Biochemist: How does a minibinder grip a site that mixes charged side chains, hydrophobic patches and exposed strand backbone? The target is DNA mismatch repair protein MutT, from the Terrabacteria group.

Target sequence: MGYVEEIRHFIGKRPLLLPGAIVLVFDATQRILLQQRLDGSWGLPGGVMEPGESCEETARREVFEEAGLTLGALELVGVLSGEDQHVFCLNGDEVYSVTVAYATREFTGELVVDFTESLAMRFFAPDELPRTEMTRNARHVVDKYSEDATRM

Starting binder: SFFLAAHMSREDFELFMAVLNKIKAKGDLEAYRKLMKALRDYNTSDDDEETRKKFRKMLEEIEKELQ

Co-folded model of the target and the binder:
């Protein structure tokens, strides 16, 4: 039984504050890893924090579980929270997500996709991103990171 | 991982789940594909009034076809 399922037992139908992490993973040719979700949209890999984890540990665990990659150094991009993170999950849960977004250019391993959660995972060149099929959060994080990088 | 989710009103979510449950009960694969496409289109568009109206209209159309 996962943590979210357990806590739902105690709080009933009230909205859950749900922390998690997502990662903008760059390969050596500056392509970006996207995850095609079961509705066909493209998002950033990541997931929900488990008790006792730091946000970095969540990011590392989730990317390894979903993609088989072991991440190196993580750079903080930002935090997604507030009313636009108010979502209804298809399992029936109402949540306000708090999502820490990281970026990294360092990883080891070969991409091994967990198809129980993803239709596909692929690296895309920045000028070939499927923007009209990307989630709002994925577009926002990619754009924020690009803007921050050009200000250096 | 994250569950599939959407930023929508509670009323729209209740309609979405009602439609999904009817589709599952009937085993209507075509309607399921339509519903998942509607969800993807909603989740990949900007969240504005026009997008919400389009999503609601699609949910109502799918529900009517299931009658």
């Amino acid at each position: 039984m996962g943590y979210v399922e357990e806590i739902r037992h105690f709080i009933g139908k009230r909205p859950l504050l749900l922390p998690g992490a997502i990662v903008l993973v760059f390969d050596a040719t500056q392509r970006i890893l996207l995850q095609q979700r079961l509705d066909g949209s493209w998002g950033l890999p990541g997931g929900v924090m488990e008790p006792g984890e730091s946000c970095e540990e969540t990011a590392r665990r989730e990317v390894f579980e979903e993609a088989g990659l072991t991440l190196g150094a993580l750079e903080l991009v930002g935090v997604l929270s507030g009313e636009d993170q108010h979502v209804f999950c298809l399992n029936g849960d109402e949540v306000y997500s708090v999502t820490v977004a990281y970026a990294t250019r360092e990883f080891t391993g070969e991409l091994v996709v967990d198809f129980t959660e993803s239709l596909a995972m692929r690296f895309f060149a920045p000028d070939e991103l499927p923007r009209t099929e990307m989630t709002r959060n994925a577009r926002h994080v990619v754009d924020k990171y690009s803007e921050d990088a050009t200000r250096m | 991982s994250f569950f599939l989710a959407a930023h929508m009103s509670r009323e729209d979510f209740e309609l979405f789940m009602a439609v999904l449950n009817k589709i599952k009960a009937k085993g209507d694969l075509e309607a399921y594909r339509k519903l998942m496409k509607a969800l993807r289109d909603y989740n990949t568009s900007d969240d504005d009034e026009e997008t919400r109206k389009k999503f609601r209209k699609m949910l109502e159309e799918i529900e009517k076809e299931l009658q």

Structural biologist: Its N-terminal loop reaches target Gly46, Glu62 and Glu66, then follows the target's Phe88 strand, while its second helix meets target Asp39 and Arg136. All structures and binding changes here are computational predictions, not observations.

Biochemist: What does L4Y+T44Q do?

Structural biologist: Loop residue Leu4 touches target Arg37, Leu38, Asp39 and Leu90; helical Thr44 contacts target Ser41, Thr132, Glu133, Met134 and Arg139. Predicted binding is greatly reduced. No reliable pose emerges, so crowding by either larger side chain is only a guess.

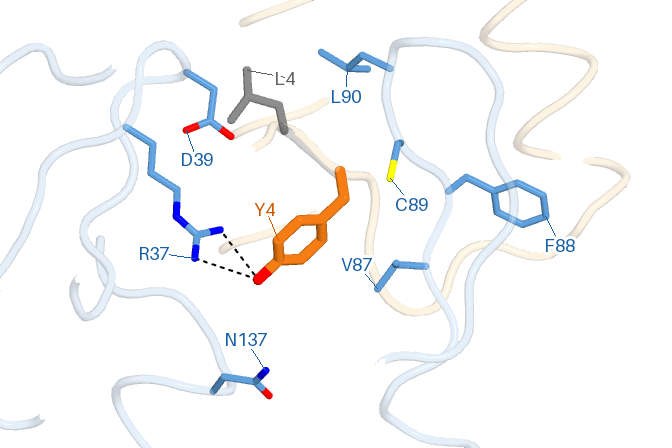
L4Y near target Arg37, Asp39 and Leu90, with the old side chain gray, the new orange and target residues blue. Throughout, dashed lines are the polar contacts of just the one model drawn; only those that persist from model to model count as bonds in the text.

Biochemist: And A6D+L39T?

Structural biologist: Ala6 pairs its backbone with target Phe88, and Leu39, in helix two, rests on target Leu90. Predicted affinity falls sharply. Asp6 loses that pairing, Thr39 meets target Asp39 instead, and binder Ser1 loses its bonds to Gly46, Glu62 and Glu66. Charge near target Asp84 may displace the loop.

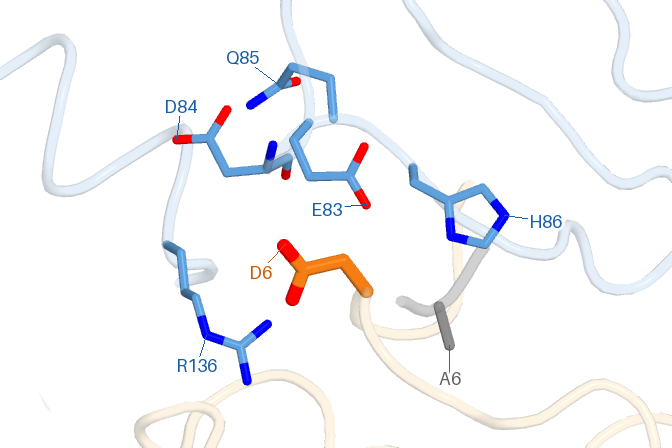
A6D near target Asp84, His86 and Arg136, with the old binder laid onto the new pose.

Biochemist: What about S45G?

Structural biologist: Ser45, just past helix two, hydrogen-bonds through its backbone to target Arg136. The edit is predicted to stabilize the complex, making this the current lead. Gly45 keeps the bond; perhaps glycine accommodates the turn more easily.

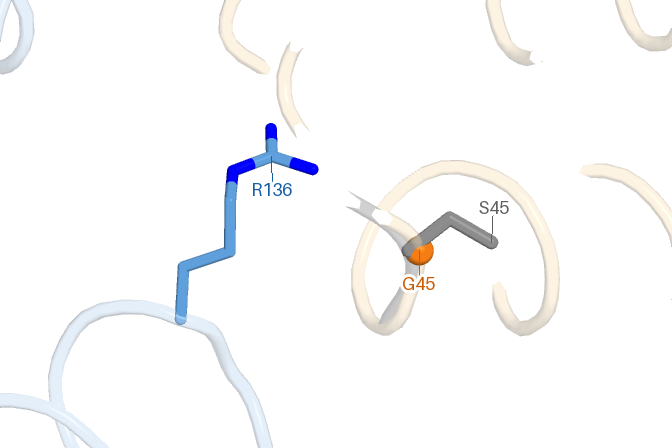
S45G beside target Arg136.

Biochemist: How does A5M+N43D fare?

Structural biologist: Ala5 sits against target Val87 and Cys89; Asn43, in helix two, hydrogen-bonds to target Asp39. This mutant is a far poorer predicted binder. Met5 keeps those neighbours and Asp43 forms a salt bridge with target Arg37, but the Asp39 bond goes, and Ser1 loses target Gly46 and Glu66. Bulk or charge may shift the loop.

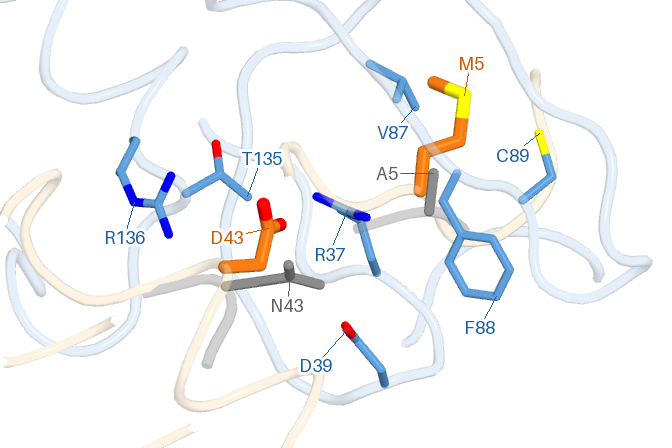
A5M+N43D among target Arg37, Asp39, Val87 and Cys89.

Biochemist: And F13Y+N43Y?

Structural biologist: Phe13, in helix one, covers target Phe88, Cys89 and Gly92, while Asn43 holds target Asp39. Predicted binding is much weaker, with no trustworthy pose. Either tyrosine might be too large.

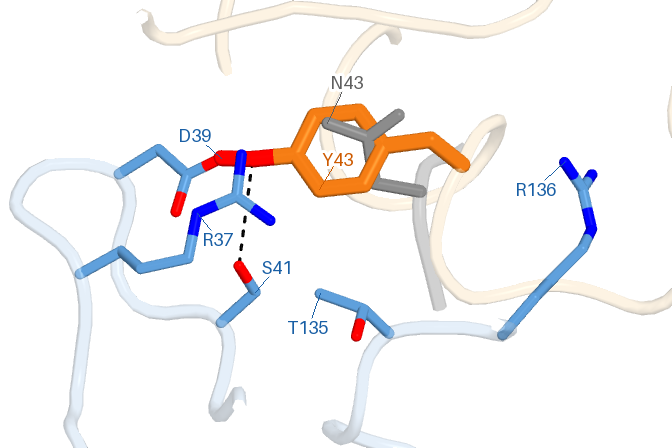
N43Y near target Arg37, Asp39 and Arg136.

Biochemist: What happens with H7N?

Structural biologist: Loop residue His7 touches target Asp84 and hydrogen-bonds to the target's His86 backbone. Predicted affinity falls. Asn7 keeps the bond but loses the Asp84 packing, plausibly because it is smaller.

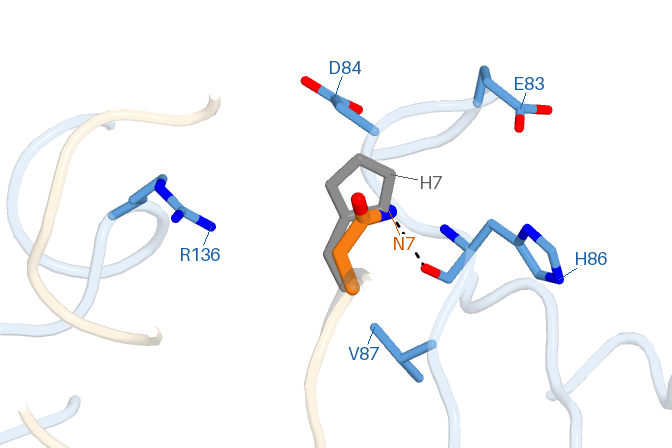
H7N near target Asp84, His86 and Arg136.

Biochemist: And F3G+M8L?

Structural biologist: Both precede helix one: Phe3 lies against target Cys89 and Asn91, and Met8 grazes target His86 and Phe88. Predicted binding is improved, so this becomes the current lead. Gly3 makes a backbone hydrogen bond to target Arg37, while Leu8 only brushes Phe88. Flexibility may help the loop settle, though neither edit is isolated.

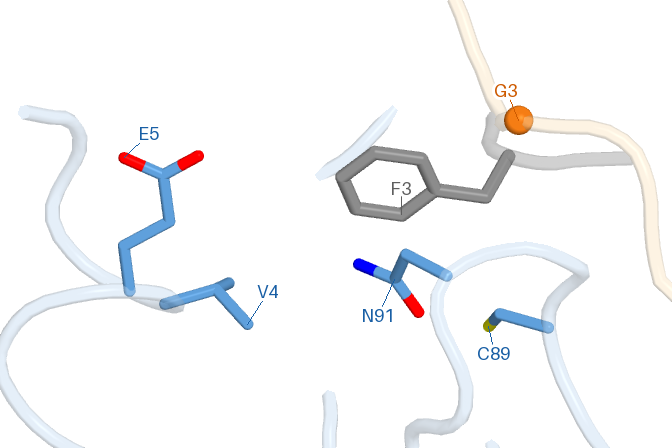
F3G near target Cys89 and Asn91.

Biochemist: What about H7N+D47L?

Structural biologist: His7 bonds to the target's His86 backbone, and Asp47, in the loop after helix two, touches target Arg136. Predicted affinity rises, and both edits join the current lead. Asn7 bonds to the Asp84 and His86 backbones and to Arg136; Leu47 lies against Asp84 and Arg136. Removing a negative charge near Asp84 may help. Since H7N alone lost ground earlier, it probably depends on its surroundings.

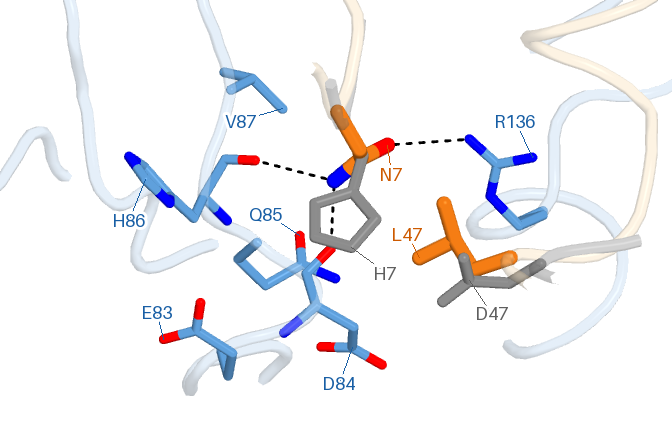
H7N+D47L near target Asp84, His86 and Arg136.

Biochemist: How about A6S+F13H?

Structural biologist: Ala6 pairs with target Phe88, and Phe13 now covers target Phe88, Cys89, Leu90 and Gly92. The edits are predicted to destabilize the complex. Ser6 keeps the pairing, but His13 loses Cys89 and Leu90, and the bond to target Arg37 passes from Gly3 to Ala5. A polar ring may suit this hydrophobic patch less.

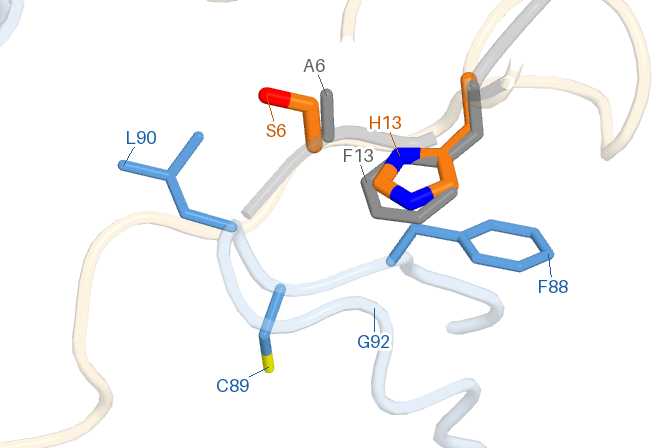
A6S+F13H beside target Phe88, Cys89, Leu90 and Gly92.

Biochemist: And S9T+E61D?

Structural biologist: Ser9 only skims target Phe88, and Glu61, in helix three, has no lasting target contact. Predicted binding is essentially unchanged, and the current lead stays. Both replacements remain peripheral, although binder Arg40 gains a salt bridge to target Glu133.

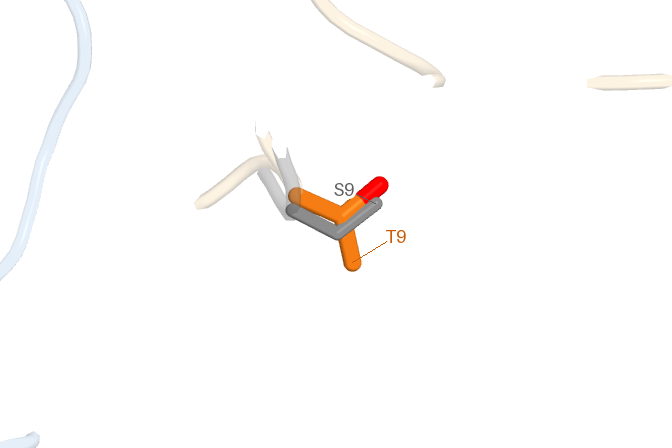
S9T, with no target residue close enough to draw.

Biochemist: What does A6S+Y42H do?

Structural biologist: Ala6 and Tyr42, in helix two, make backbone bonds to target Phe88 and Arg136, respectively. Predicted binding is weaker. Both bonds survive, but Gly3 again loses target Arg37, hinting at a shifted loop.

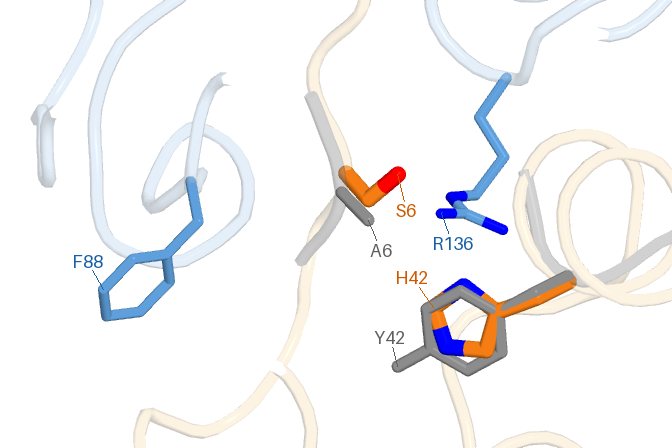
A6S+Y42H with target Phe88 and Arg136.

Biochemist: And A6S+E30R?

Structural biologist: Ala6 pairs with target Phe88; Glu30, in helix two, makes no steady contact. This is a poorer predicted binder. Arg30 also stays off the interface, and Gly3 again cedes target Arg37 to Ala5. Serine at position 6 is the common suspect, though never tried alone.

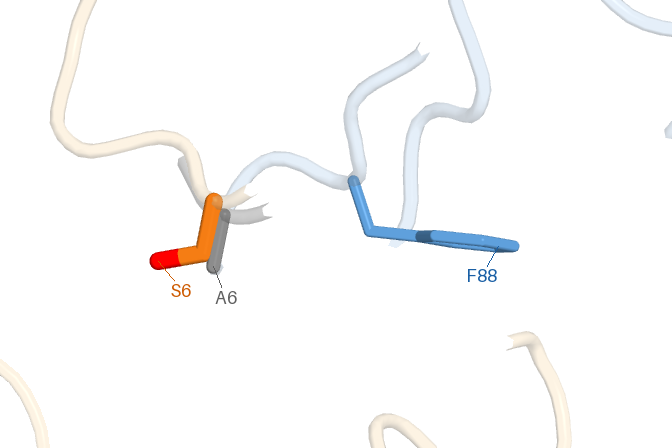
A6S beside target Phe88.

Biochemist: What about N43G+L47M?

Structural biologist: Asn43 bonds to target Asp39, and Leu47 spans target Asp84 and Arg136. Predicted affinity falls steeply. Gly43 loses Asp39, Met47 loses Asp84, and binder Asn7 releases Arg136. Glycine may also loosen the helix.

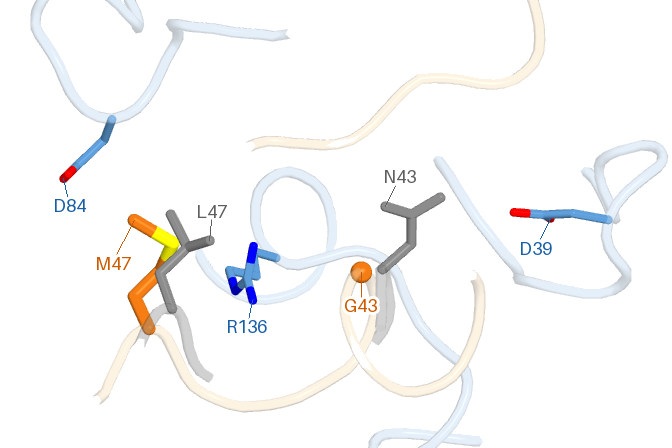
N43G+L47M near target Asp39, Asp84 and Arg136.

Biochemist: And L8Q+L39M?

Structural biologist: Leu8 brushes target Phe88, and Leu39 now rests on target Asp39. Predicted binding is strongly reduced. Gln8 lies against Phe88 and Met39 adds target Leu90, yet Ser1 loses target Gly46, Glu62 and Glu66. That anchor probably outweighs the added packing.

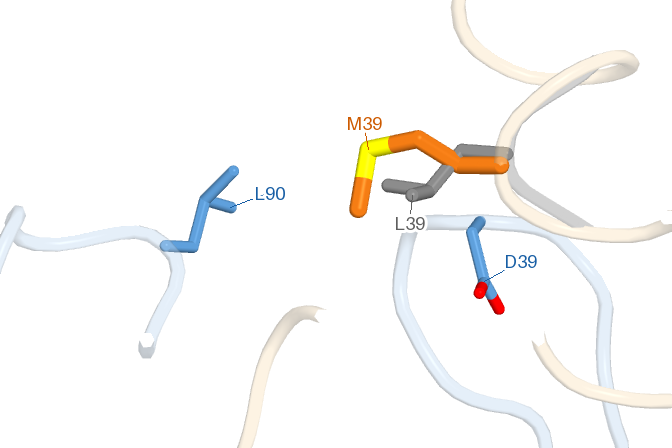
L39M near target Asp39 and Leu90.

Biochemist: How does A6G+F16L fare?

Structural biologist: Ala6 pairs with target Phe88, and Phe16, in helix one, touches target Leu90. The pair is predicted to destabilize the complex severely. No dependable pose results; a floppier loop or thinner packing could be responsible.

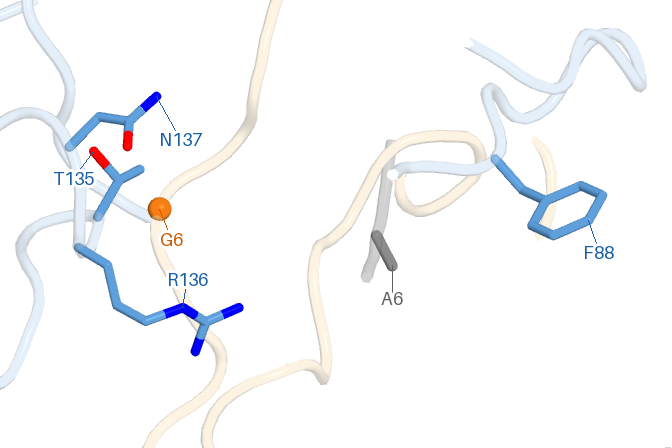
A6G near target Phe88 and Arg136, with the mutant laid onto the earlier design's pose.

Biochemist: And K53A?

Structural biologist: Lys53, in helix three, has no steady target contact. Predicted affinity holds about level, so the edit is not kept. Ala53 is likewise uninvolved, and the salt bridge from binder Arg40 to target Glu133 reappears without evident benefit.

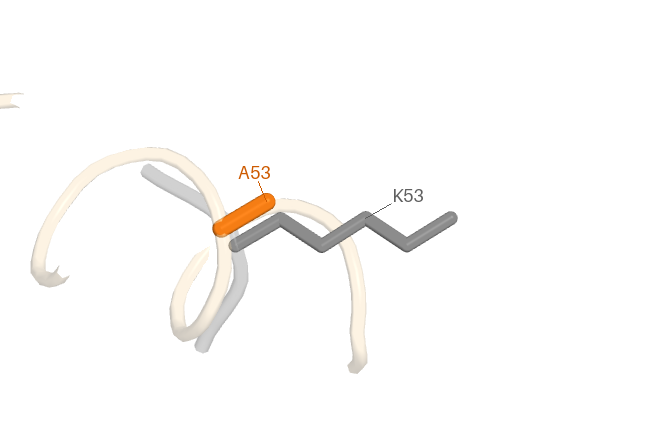
K53A, with no target residue near enough to show.

Biochemist: What about G45M+L47N?

Structural biologist: Gly45 bonds to target Arg136, and Leu47 contacts target Asp84 and Arg136. Predicted binding is reduced. Met45 keeps its backbone bond, but Asn47 loses Asp84, and Asn7 releases Asp84 and Arg136. This suggests Leu47 supports Asn7's bonds.

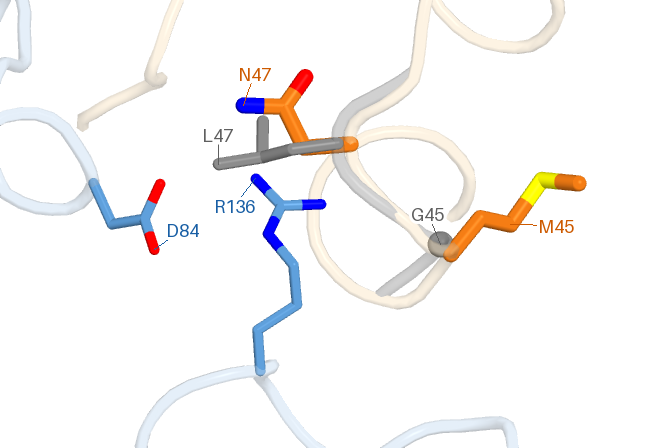
G45M+L47N near target Asp84 and Arg136.

Biochemist: And N7E+R40K?

Structural biologist: Asn7 bonds to target Asp84, His86 and Arg136; Arg40, in helix two, covers target Asp39, Gly40 and Ser41. Predicted binding is far weaker. Lys40 keeps its packing and adds a salt bridge to target Glu133, but Glu7 loses those hydrogen bonds. Glutamate cannot donate as an amide does, and Asp84 may repel it.

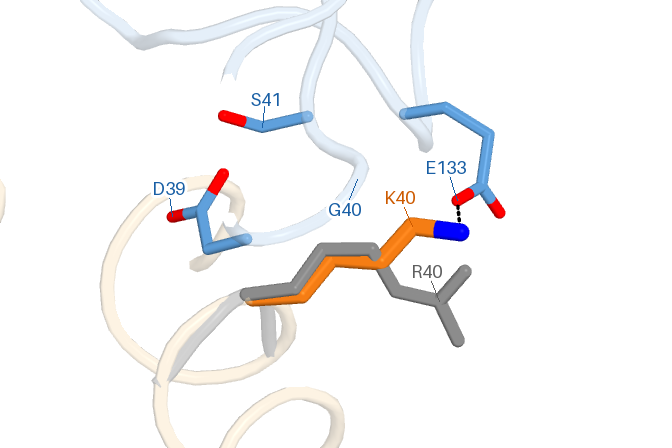
R40K near target Asp39, Gly40, Ser41 and Glu133.

Biochemist: Which design is best overall?

Structural biologist: The one carrying F3G+H7N+M8L+S45G+D47L, a far better predicted binder than the start, with a confidently modelled interface.

Its sequence: SFGLAANLSREDFELFMAVLNKIKAKGDLEAYRKLMKALRDYNTGDLDEETRKKFRKMLEEIEKELQ

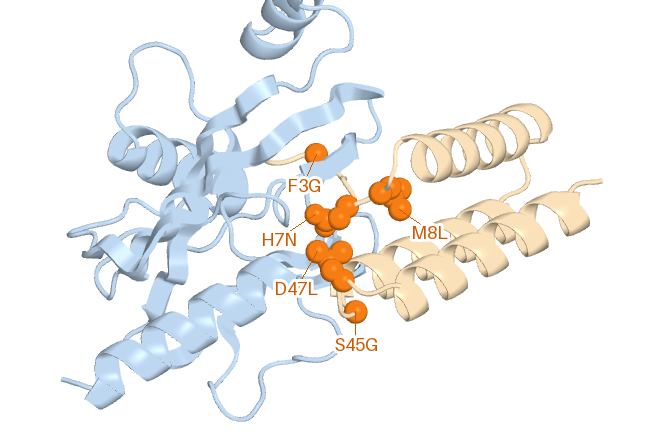
The final complex, with target pale blue, binder pale orange and changed side chains as orange spheres.

Biochemist: So what does this target want?

Structural biologist: The predictions favor an anchored N-terminal loop: binder Ser1 bonded to target Gly46, Glu62, Glu66 and Glu117, Phe2 against target Ile22 and Val48, flexible Gly3, and compact alanines at positions 5 and 6 along the target strand. Hydrophobic Leu4, Phe13 and Phe16 cover target Leu90, while binder Arg10 pairs with target Glu94. Asn43 offers an amide to target Asp39, and small, polar Thr44 fits by target Met134. Around target Asp84 and Arg136, the favored combination is an amide at binder position 7, glycine at 45 and leucine at 47.

Since most edits come in pairs, the warnings are tentative: avoid acids at binder positions 6 and 7, replacing Ala6 or Asn43, and extra packing or salt bridges that come at the expense of Ser1's anchor.